# A nanobody against an ABM domain-containing protein

Let's begin with our starting design, a 126-residue nanobody that rests its CDR2 and CDR3 loops against a stretch of loops and helices on an ABM domain-containing protein from Streptomycetaceae.

Here is the nanobody: QVQLVETGGGLVQPGGSLRLSCTASGFTFIDYAMNWVRQAPGKGLEWLSGISGRRGFIYYADSVKGRFTISRDNAKNTLYLQMNSLQPDDTAVYFCAKERSGGFFGGGGFRSFDYWGQGTQVTVSS

And here is the target: MIVRVWEAPVVPGLMGEFCAMMAADVVPPIRQVDGCLGAELLCSTDPQEPRVLLVSRWRDEAALRGYAGPMWRVRPVWAEQELRYLLRAPRVSHFTPQG

In silico complex, binder last:
Amino acid sequence: MIVRVWEAPVVPGLMGEFCAMMAADVVPPIRQVDGCLGAELLCSTDPQEPRVLLVSRWRDEAALRGYAGPMWRVRPVWAEQELRYLLRAPRVSHFTPQG
Amino acid sequence: QVQLVETGGGLVQPGGSLRLSCTASGFTFIDYAMNWVRQAPGKGLEWLSGISGRRGFIYYADSVKGRFTISRDNAKNTLYLQMNSLQPDDTAVYFCAKERSGGFFGGGGFRSFDYWGQGTQVTVSS
Repeated sequence: MIVRVWEAPVVPGLMGEFCAMMAADVVPPIRQVDGCLGAELLCSTDPQEPRVLLVSRWRDEAALRGYAGPMWRVRPVWAEQELRYLLRAPRVSHFTPQG
Repeated sequence: QVQLVETGGGLVQPGGSLRLSCTASGFTFIDYAMNWVRQAPGKGLEWLSGISGRRGFIYYADSVKGRFTISRDNAKNTLYLQMNSLQPDDTAVYFCAKERSGGFFGGGGFRSFDYWGQGTQVTVSS
């Protein structure tokens, strides 16, 4: 199992709108991808550091590559309507659960 | 009609530098993510770097991070790749490629690039 963390800082004042758009339009399709074991949007609690994590869990590397493509280690997947909400470039990182 | 034209390739010695340009026409350049991809002799395609539309977010493959710099000049409809510390294994045809949107699509691999330039040859040899 591979855990993918998509992270982005959000433009101040747009957190509520962004989280609503992500929860409605972005997260549900990810959950439907073959080999996705779950996806969860996390919103920061510190109002001075507005940022989100989109945490997704994948059966294996082949499943994750099917979603994110051959550049999955470094390239985030996103659509153009997300970019207006972001303060800086989104980043991706990957983990294996250890217990 | 979408057109991408790469220039700036050539022969350089190991440790040398080159700057590639890709002039774009036939679409609203600022609205689309752009990429550099290379193909070494007898090998498959290797994605090197991408830059998003409008916001200009930049990403690099590990093989070129720290040596190559992607940039775009939206007023001139031109994409650039500054290549430093070139080595013989950087020898390849270098392509610029247009994404279908301002962001990056996964799952499609290189099929998310709807238009490609003709390529420019870079040869690194002593």

Every structure and outcome here comes from computed predictions judged at the interface, and none is measured. Numbering runs sequentially along each chain, without an antibody scheme.

In CDR2, F57 lies against the target's W78, L83, L86 and R88 through P90, while R55 and Y59 hydrogen-bond to target backbone. In CDR3, E99 pairs with the target's R75, and F104 rests on R75 and W78. Framework W47 covers the target's M71, V74 and R75. Each trial modifies the best design so far, our baseline.

## 1. E99->Y, G103->F and G107->Y

The binder's E99 forms a salt bridge with target R75, G103 grazes W78 and E80, and G107 shares a backbone hydrogen bond with Y67. From what the model says, these substitutions likely diminish binding. No reliable pose emerges. Lost charge pairing or crowding at the glycines could be responsible.

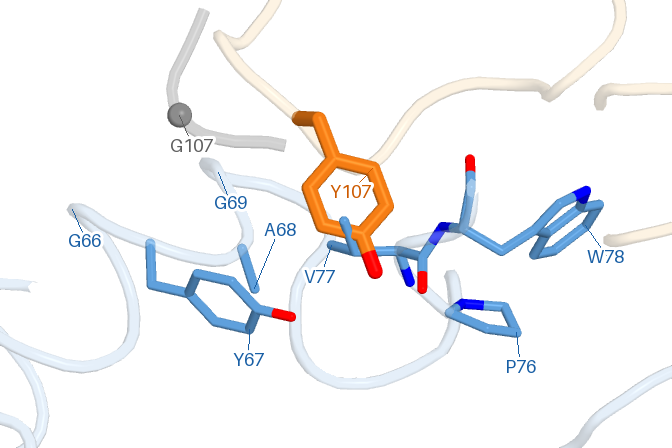
G107->Y overlaid on the earlier pose near target Y67 and W78, with the old side chain gray, the new orange and target residues blue. The close-ups each come from a single predicted structure, whose polar contacts are dashed; only those that persist from model to model count as bonds in the text.

## 2. R55->I and F57->W

R55 hydrogen-bonds to the target backbone at L83, L86 and L87, beside F57's largely hydrophobic patch. The variant shows poorer predicted binding, and its placement is uncertain. Isoleucine cannot make arginine's side-chain hydrogen bonds, which may matter, but this trial cannot separate the two substitutions.

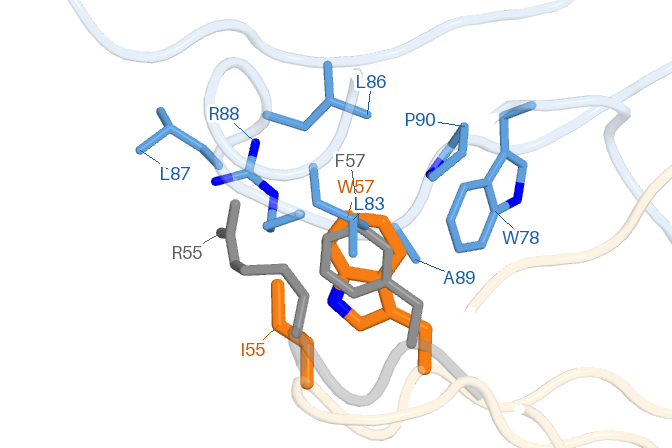
R55->I and F57->W near target W78, L83, L86 and L87.

## 3. G102->E, F105->S and R111->E

G102 brushes the target's E80 and L83, F105 brushes R75, and R111 has no stable partner. Against the baseline, the prediction comes out better, so we keep all three.

E102 now packs against E80 and L83, despite sharing E80's charge. S105 only skims R75, and E111 makes no lasting contact. The added packing may outweigh the repulsion and the loss of two CDR2 contacts, though no single substitution can claim the credit.

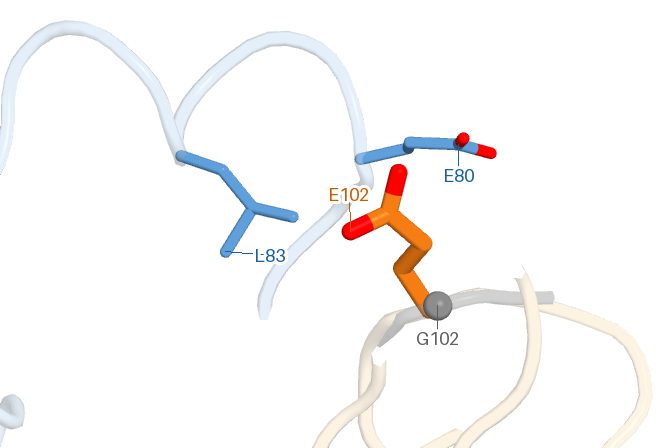
G102->E beside target E80 and L83.

## 4. F57->W

F57 currently touches the target's W78, L86, R88, A89 and P90. With tryptophan, the binder is predicted to be tighter than the baseline, and we carry it forward.

W57 keeps those partners and reaches L83, while the binder's F104 and G107 gain backbone hydrogen bonds to W78 and G69. The larger ring probably fills this patch better. That casts suspicion on R55->I in trial 2, although the baseline there differs.

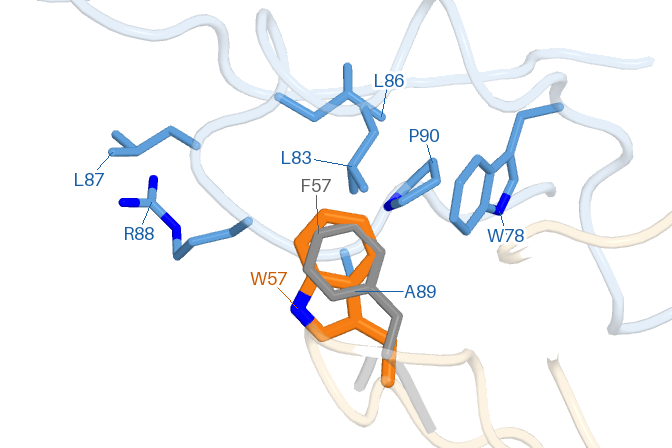
F57->W among target W78, L83, L86 and P90.

## 5. Y59->I and F110->I

Y59 lies against the target's R75 and P76 and hydrogen-bonds to P90's backbone, while F110 rests on P70. Modelled binding falls far short of the baseline, with no dependable pose. Isoleucine offers neither a flat ring nor a hydroxyl, so either substitution could hurt.

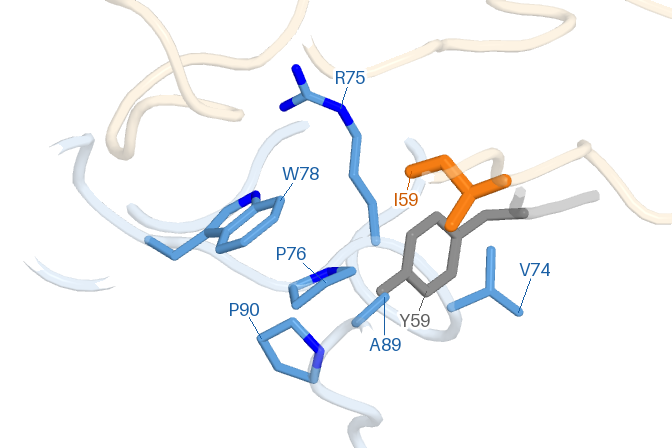
Y59->I near target R75, P76 and P90.

## 6. F104->I

F104 leans on the target's R75 and W78, sharing a backbone hydrogen bond with W78. The model suggests that isoleucine greatly diminishes binding. I104 retains these contacts, but the binder's N35 loses a hydrogen bond to R75, S52 leaves W78, and Y59 shifts from R75 to W78. The ring may help organize its surroundings.

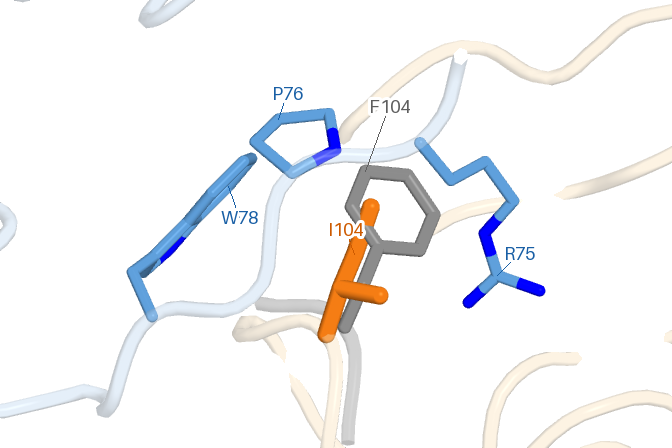
F104->I beside target R75, P76 and W78.

## 7. S52->F and E99->D

S52 sits against the target's W78, and E99 pairs with R75. This variant shows much poorer predicted binding and cannot be placed reliably. Phenylalanine may overcrowd W78, or the shorter aspartate may struggle to reach R75.

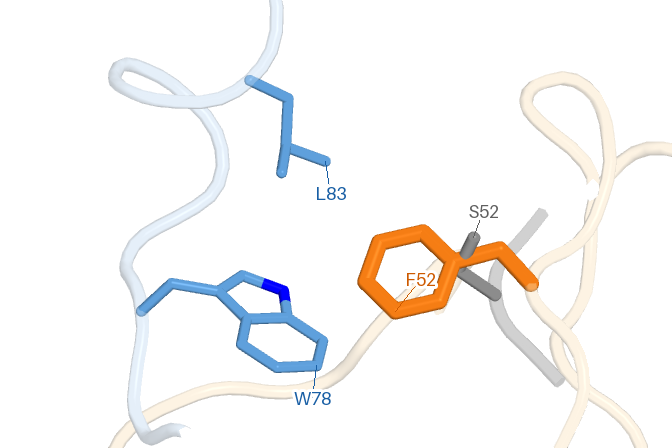
S52->F near target W78 and L83.

## 8. W57->N and S105->D

W57 covers the target patch around W78 and L86, and S105 now has a backbone hydrogen bond with R75. The computed result is far worse than the baseline, with no trustworthy pose. Losing the large ring is a plausible cause, though the added charge may contribute.

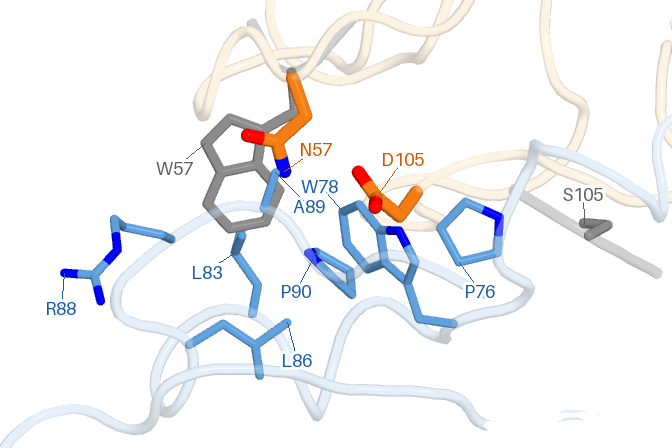
W57->N and S105->D overlaid on the earlier pose near target P76, W78 and L86.

## 9. G103->Y and F113->H

G103 grazes the target's W78, while F113 packs against M71. This binder is expected to be far looser than the baseline.

Y103 gains contact with W78, E80 and L83, but neighboring F104 loses both its packing and its hydrogen bond with W78. H113 leaves M71 and merely brushes R75. The new contacts seem to come at the expense of more valuable ones.

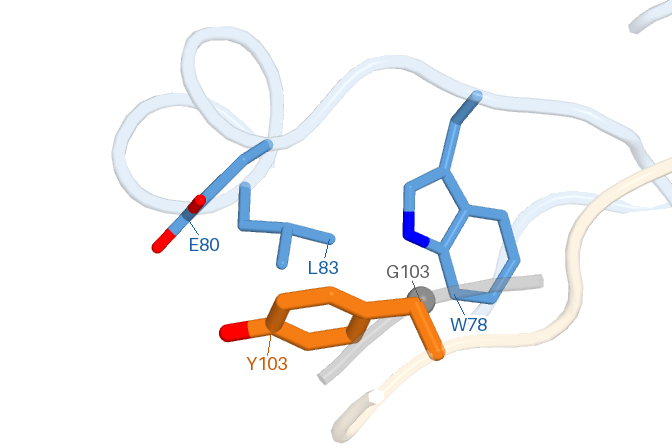
G103->Y beside target W78, E80 and L83.

## 10. S101->L

S101 makes only glancing contact with the target's E80. In predicted binding, the variant underperforms the baseline. Leucine still just skims E80, while the binder's S52 and R55 lose packing and Y59 shifts from R75 to W78. The extra bulk may unsettle the fit.

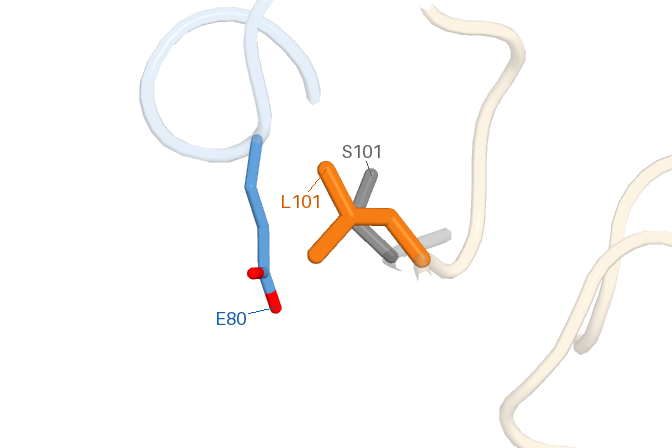
S101->L near target E80.

## 11. F104->L

We return to F104, on the target's R75 and W78. According to the model, leucine likely weakens binding a great deal. It touches both partners but loses the backbone hydrogen bond, and CDR2 contacts shift. Together with trial 6, this suggests that arginine and tryptophan favor a flat aromatic neighbor over a branched one.

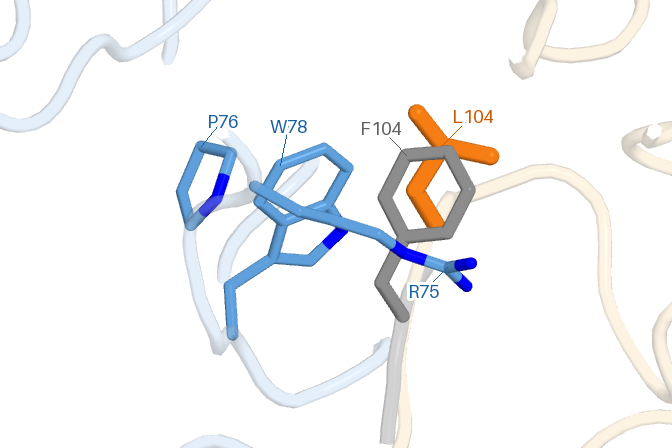
F104->L beside target R75, P76 and W78.

## 12. R54->S

The binder's R54 has no persistent target contact. The serine variant shows better predicted binding and becomes our baseline. S54 lightly touches the target's L83, which hardly explains the gain.

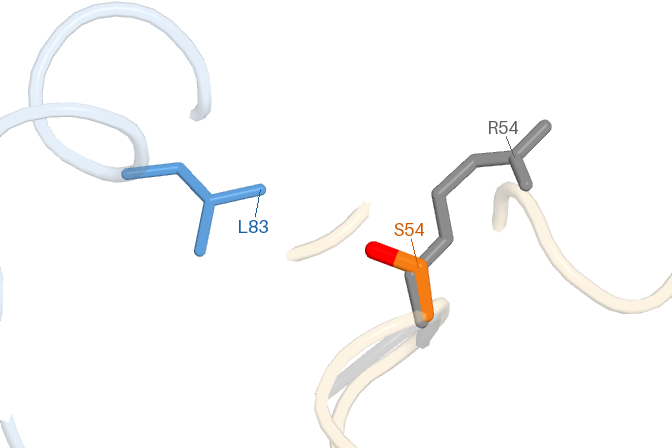
R54->S near target L83.

## 13. Y59->M

Y59 contacts the target's P76 and hydrogen-bonds to P90's backbone. Compared with the baseline, the prediction is far worse, and the pose is unresolved. With position 59 now changed alone, we can infer that its ring, its hydroxyl or both matter.

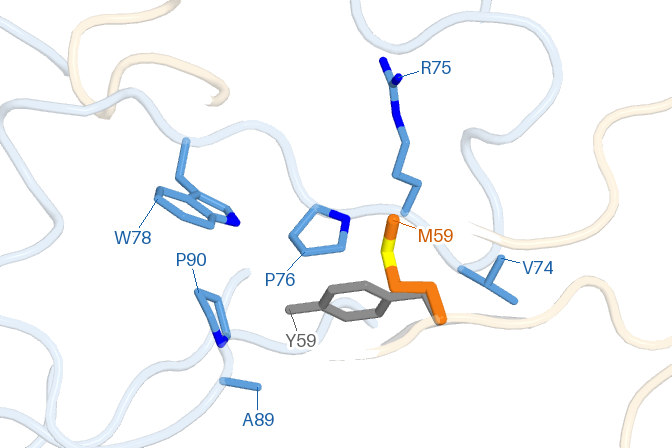
Y59->M overlaid on the earlier pose near target P76 and P90.

## 14. W57->D

W57 spans the target's W78, L83, L86 and R88 through P90. With aspartate, the binder is predicted to be much looser than the baseline, and no convincing pose appears. A small, charged side chain probably leaves this patch uncovered and is costly to bury.

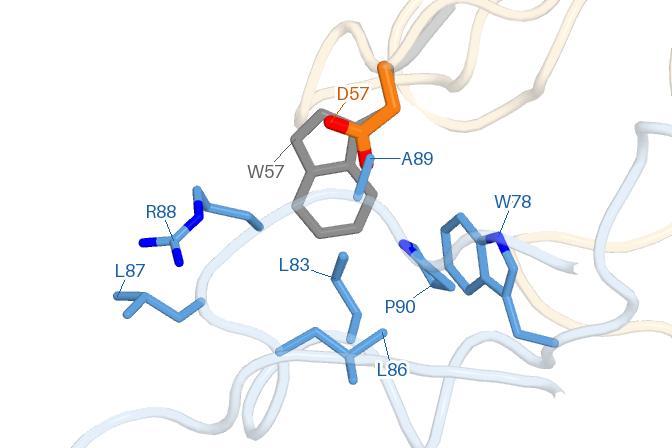
W57->D overlaid on the earlier pose near target W78, L86 and P90.

## 15. G109->V

G109 brushes the target's G69 and P70. The variant's modelled binding trails the baseline badly, without a settled pose. Valine branches close to the backbone and may not suit the loop's shape here.

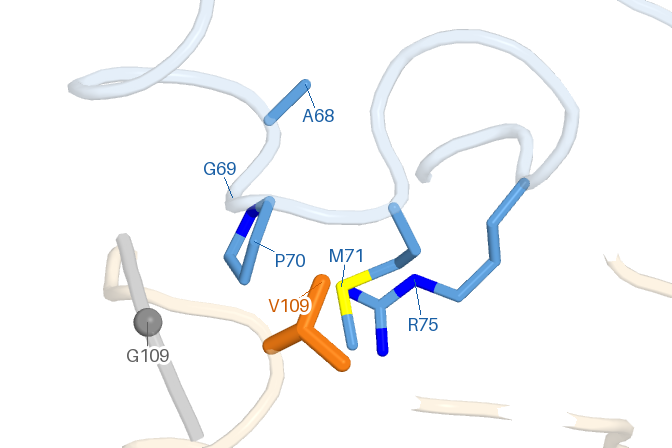
G109->V overlaid on the earlier pose near target G69 and P70.

## 16. E102->H

E102 presses against the target's like-charged E80. From what the model says, histidine likely reduces binding sharply. H102 only grazes E80 and Q81. The binder's S52 and W57 both lose W78, and G108 loses a backbone hydrogen bond to G66. Any relief from repulsion seems outweighed by a poorer fit.

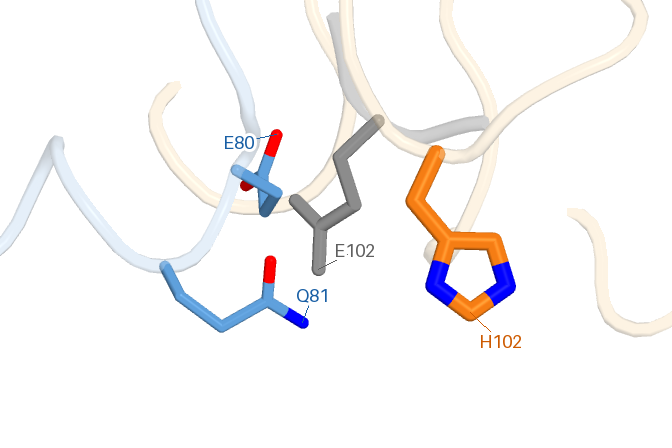
E102->H near target E80 and Q81, with the old binder overlaid on the new pose.

## 17. F29->I and G109->N

F29, in CDR1, has no regular target partner, and G109 skims the target's G69 and P70. The variant shows better computed binding, so both substitutions join the baseline. I29 makes no lasting contact and N109 just brushes P70, leaving the improvement unexplained. Asparagine can adopt some backbone shapes typical of glycine, which may be why it is tolerated where valine is not.

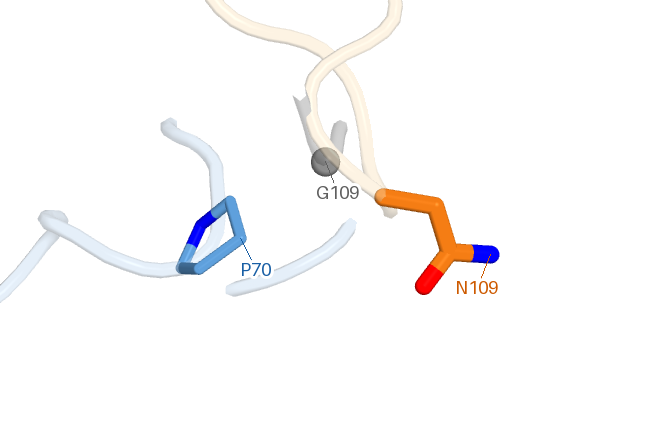
G109->N near target P70.

## 18. E102->V

E102 lies against the target's E80 and L83. With valine, the binder is expected to be far looser than the baseline. V102 has no steady partner, the binder's S105 loses its hydrogen bond to R75, and F110 and F113 leave M71. Glutamate's reach may help seat the whole loop.

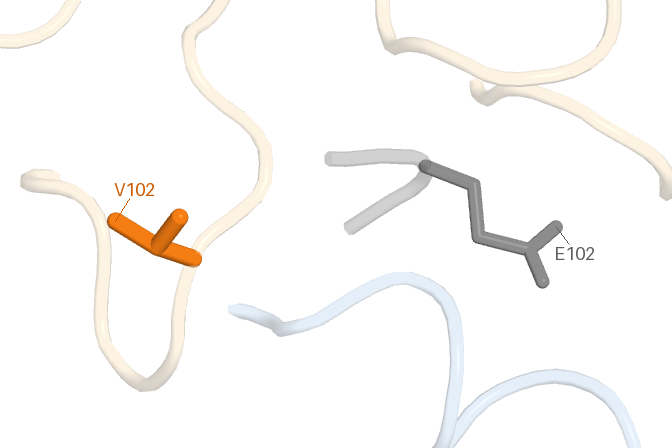
E102->V, with the old binder overlaid on the new pose.

## What this target wants

The best design comes from trial 17 and carries F29->I, R54->S, F57->W, G102->E, F105->S, G109->N and R111->E. Its predicted binding is far better than the starting design's, and its interface is modelled with confidence.

Here is its sequence: QVQLVETGGGLVQPGGSLRLSCTASGFTIIDYAMNWVRQAPGKGLEWLSGISGSRGWIYYADSVKGRFTISRDNAKNTLYLQMNSLQPDDTAVYFCAKERSEGFSGGGNFESFDYWGQGTQVTVSS

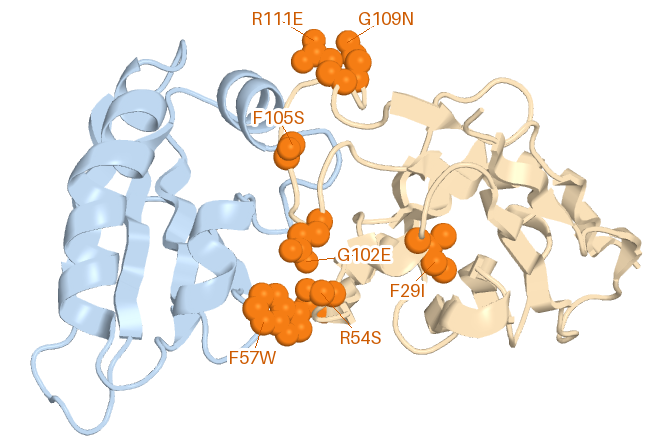
The final complex, with the target pale blue, the binder pale orange and side chains that differ from the start as orange spheres.

So what do the predictions favor? Above all, they favor aromatic binder residues: tryptophan at 57 for the target patch around W78 and L86, tyrosine at 59 for P76 and the P90 backbone, and phenylalanine at 104 for R75 and W78. At 102, they prefer glutamate to histidine or valine, even beside the target's E80.

They also support keeping the binder's R55 for hydrogen bonds, E99 for its salt bridge, a small S52, and F110 and F113 against the target's P70 and M71, although these positions change only in combination.

Finally, the predictions argue against replacing interface rings with aliphatic or small polar side chains, and against leucine at 101 or valine at 109. More tentatively, they disfavor large rings in place of the binder's glycines at 103 and 107.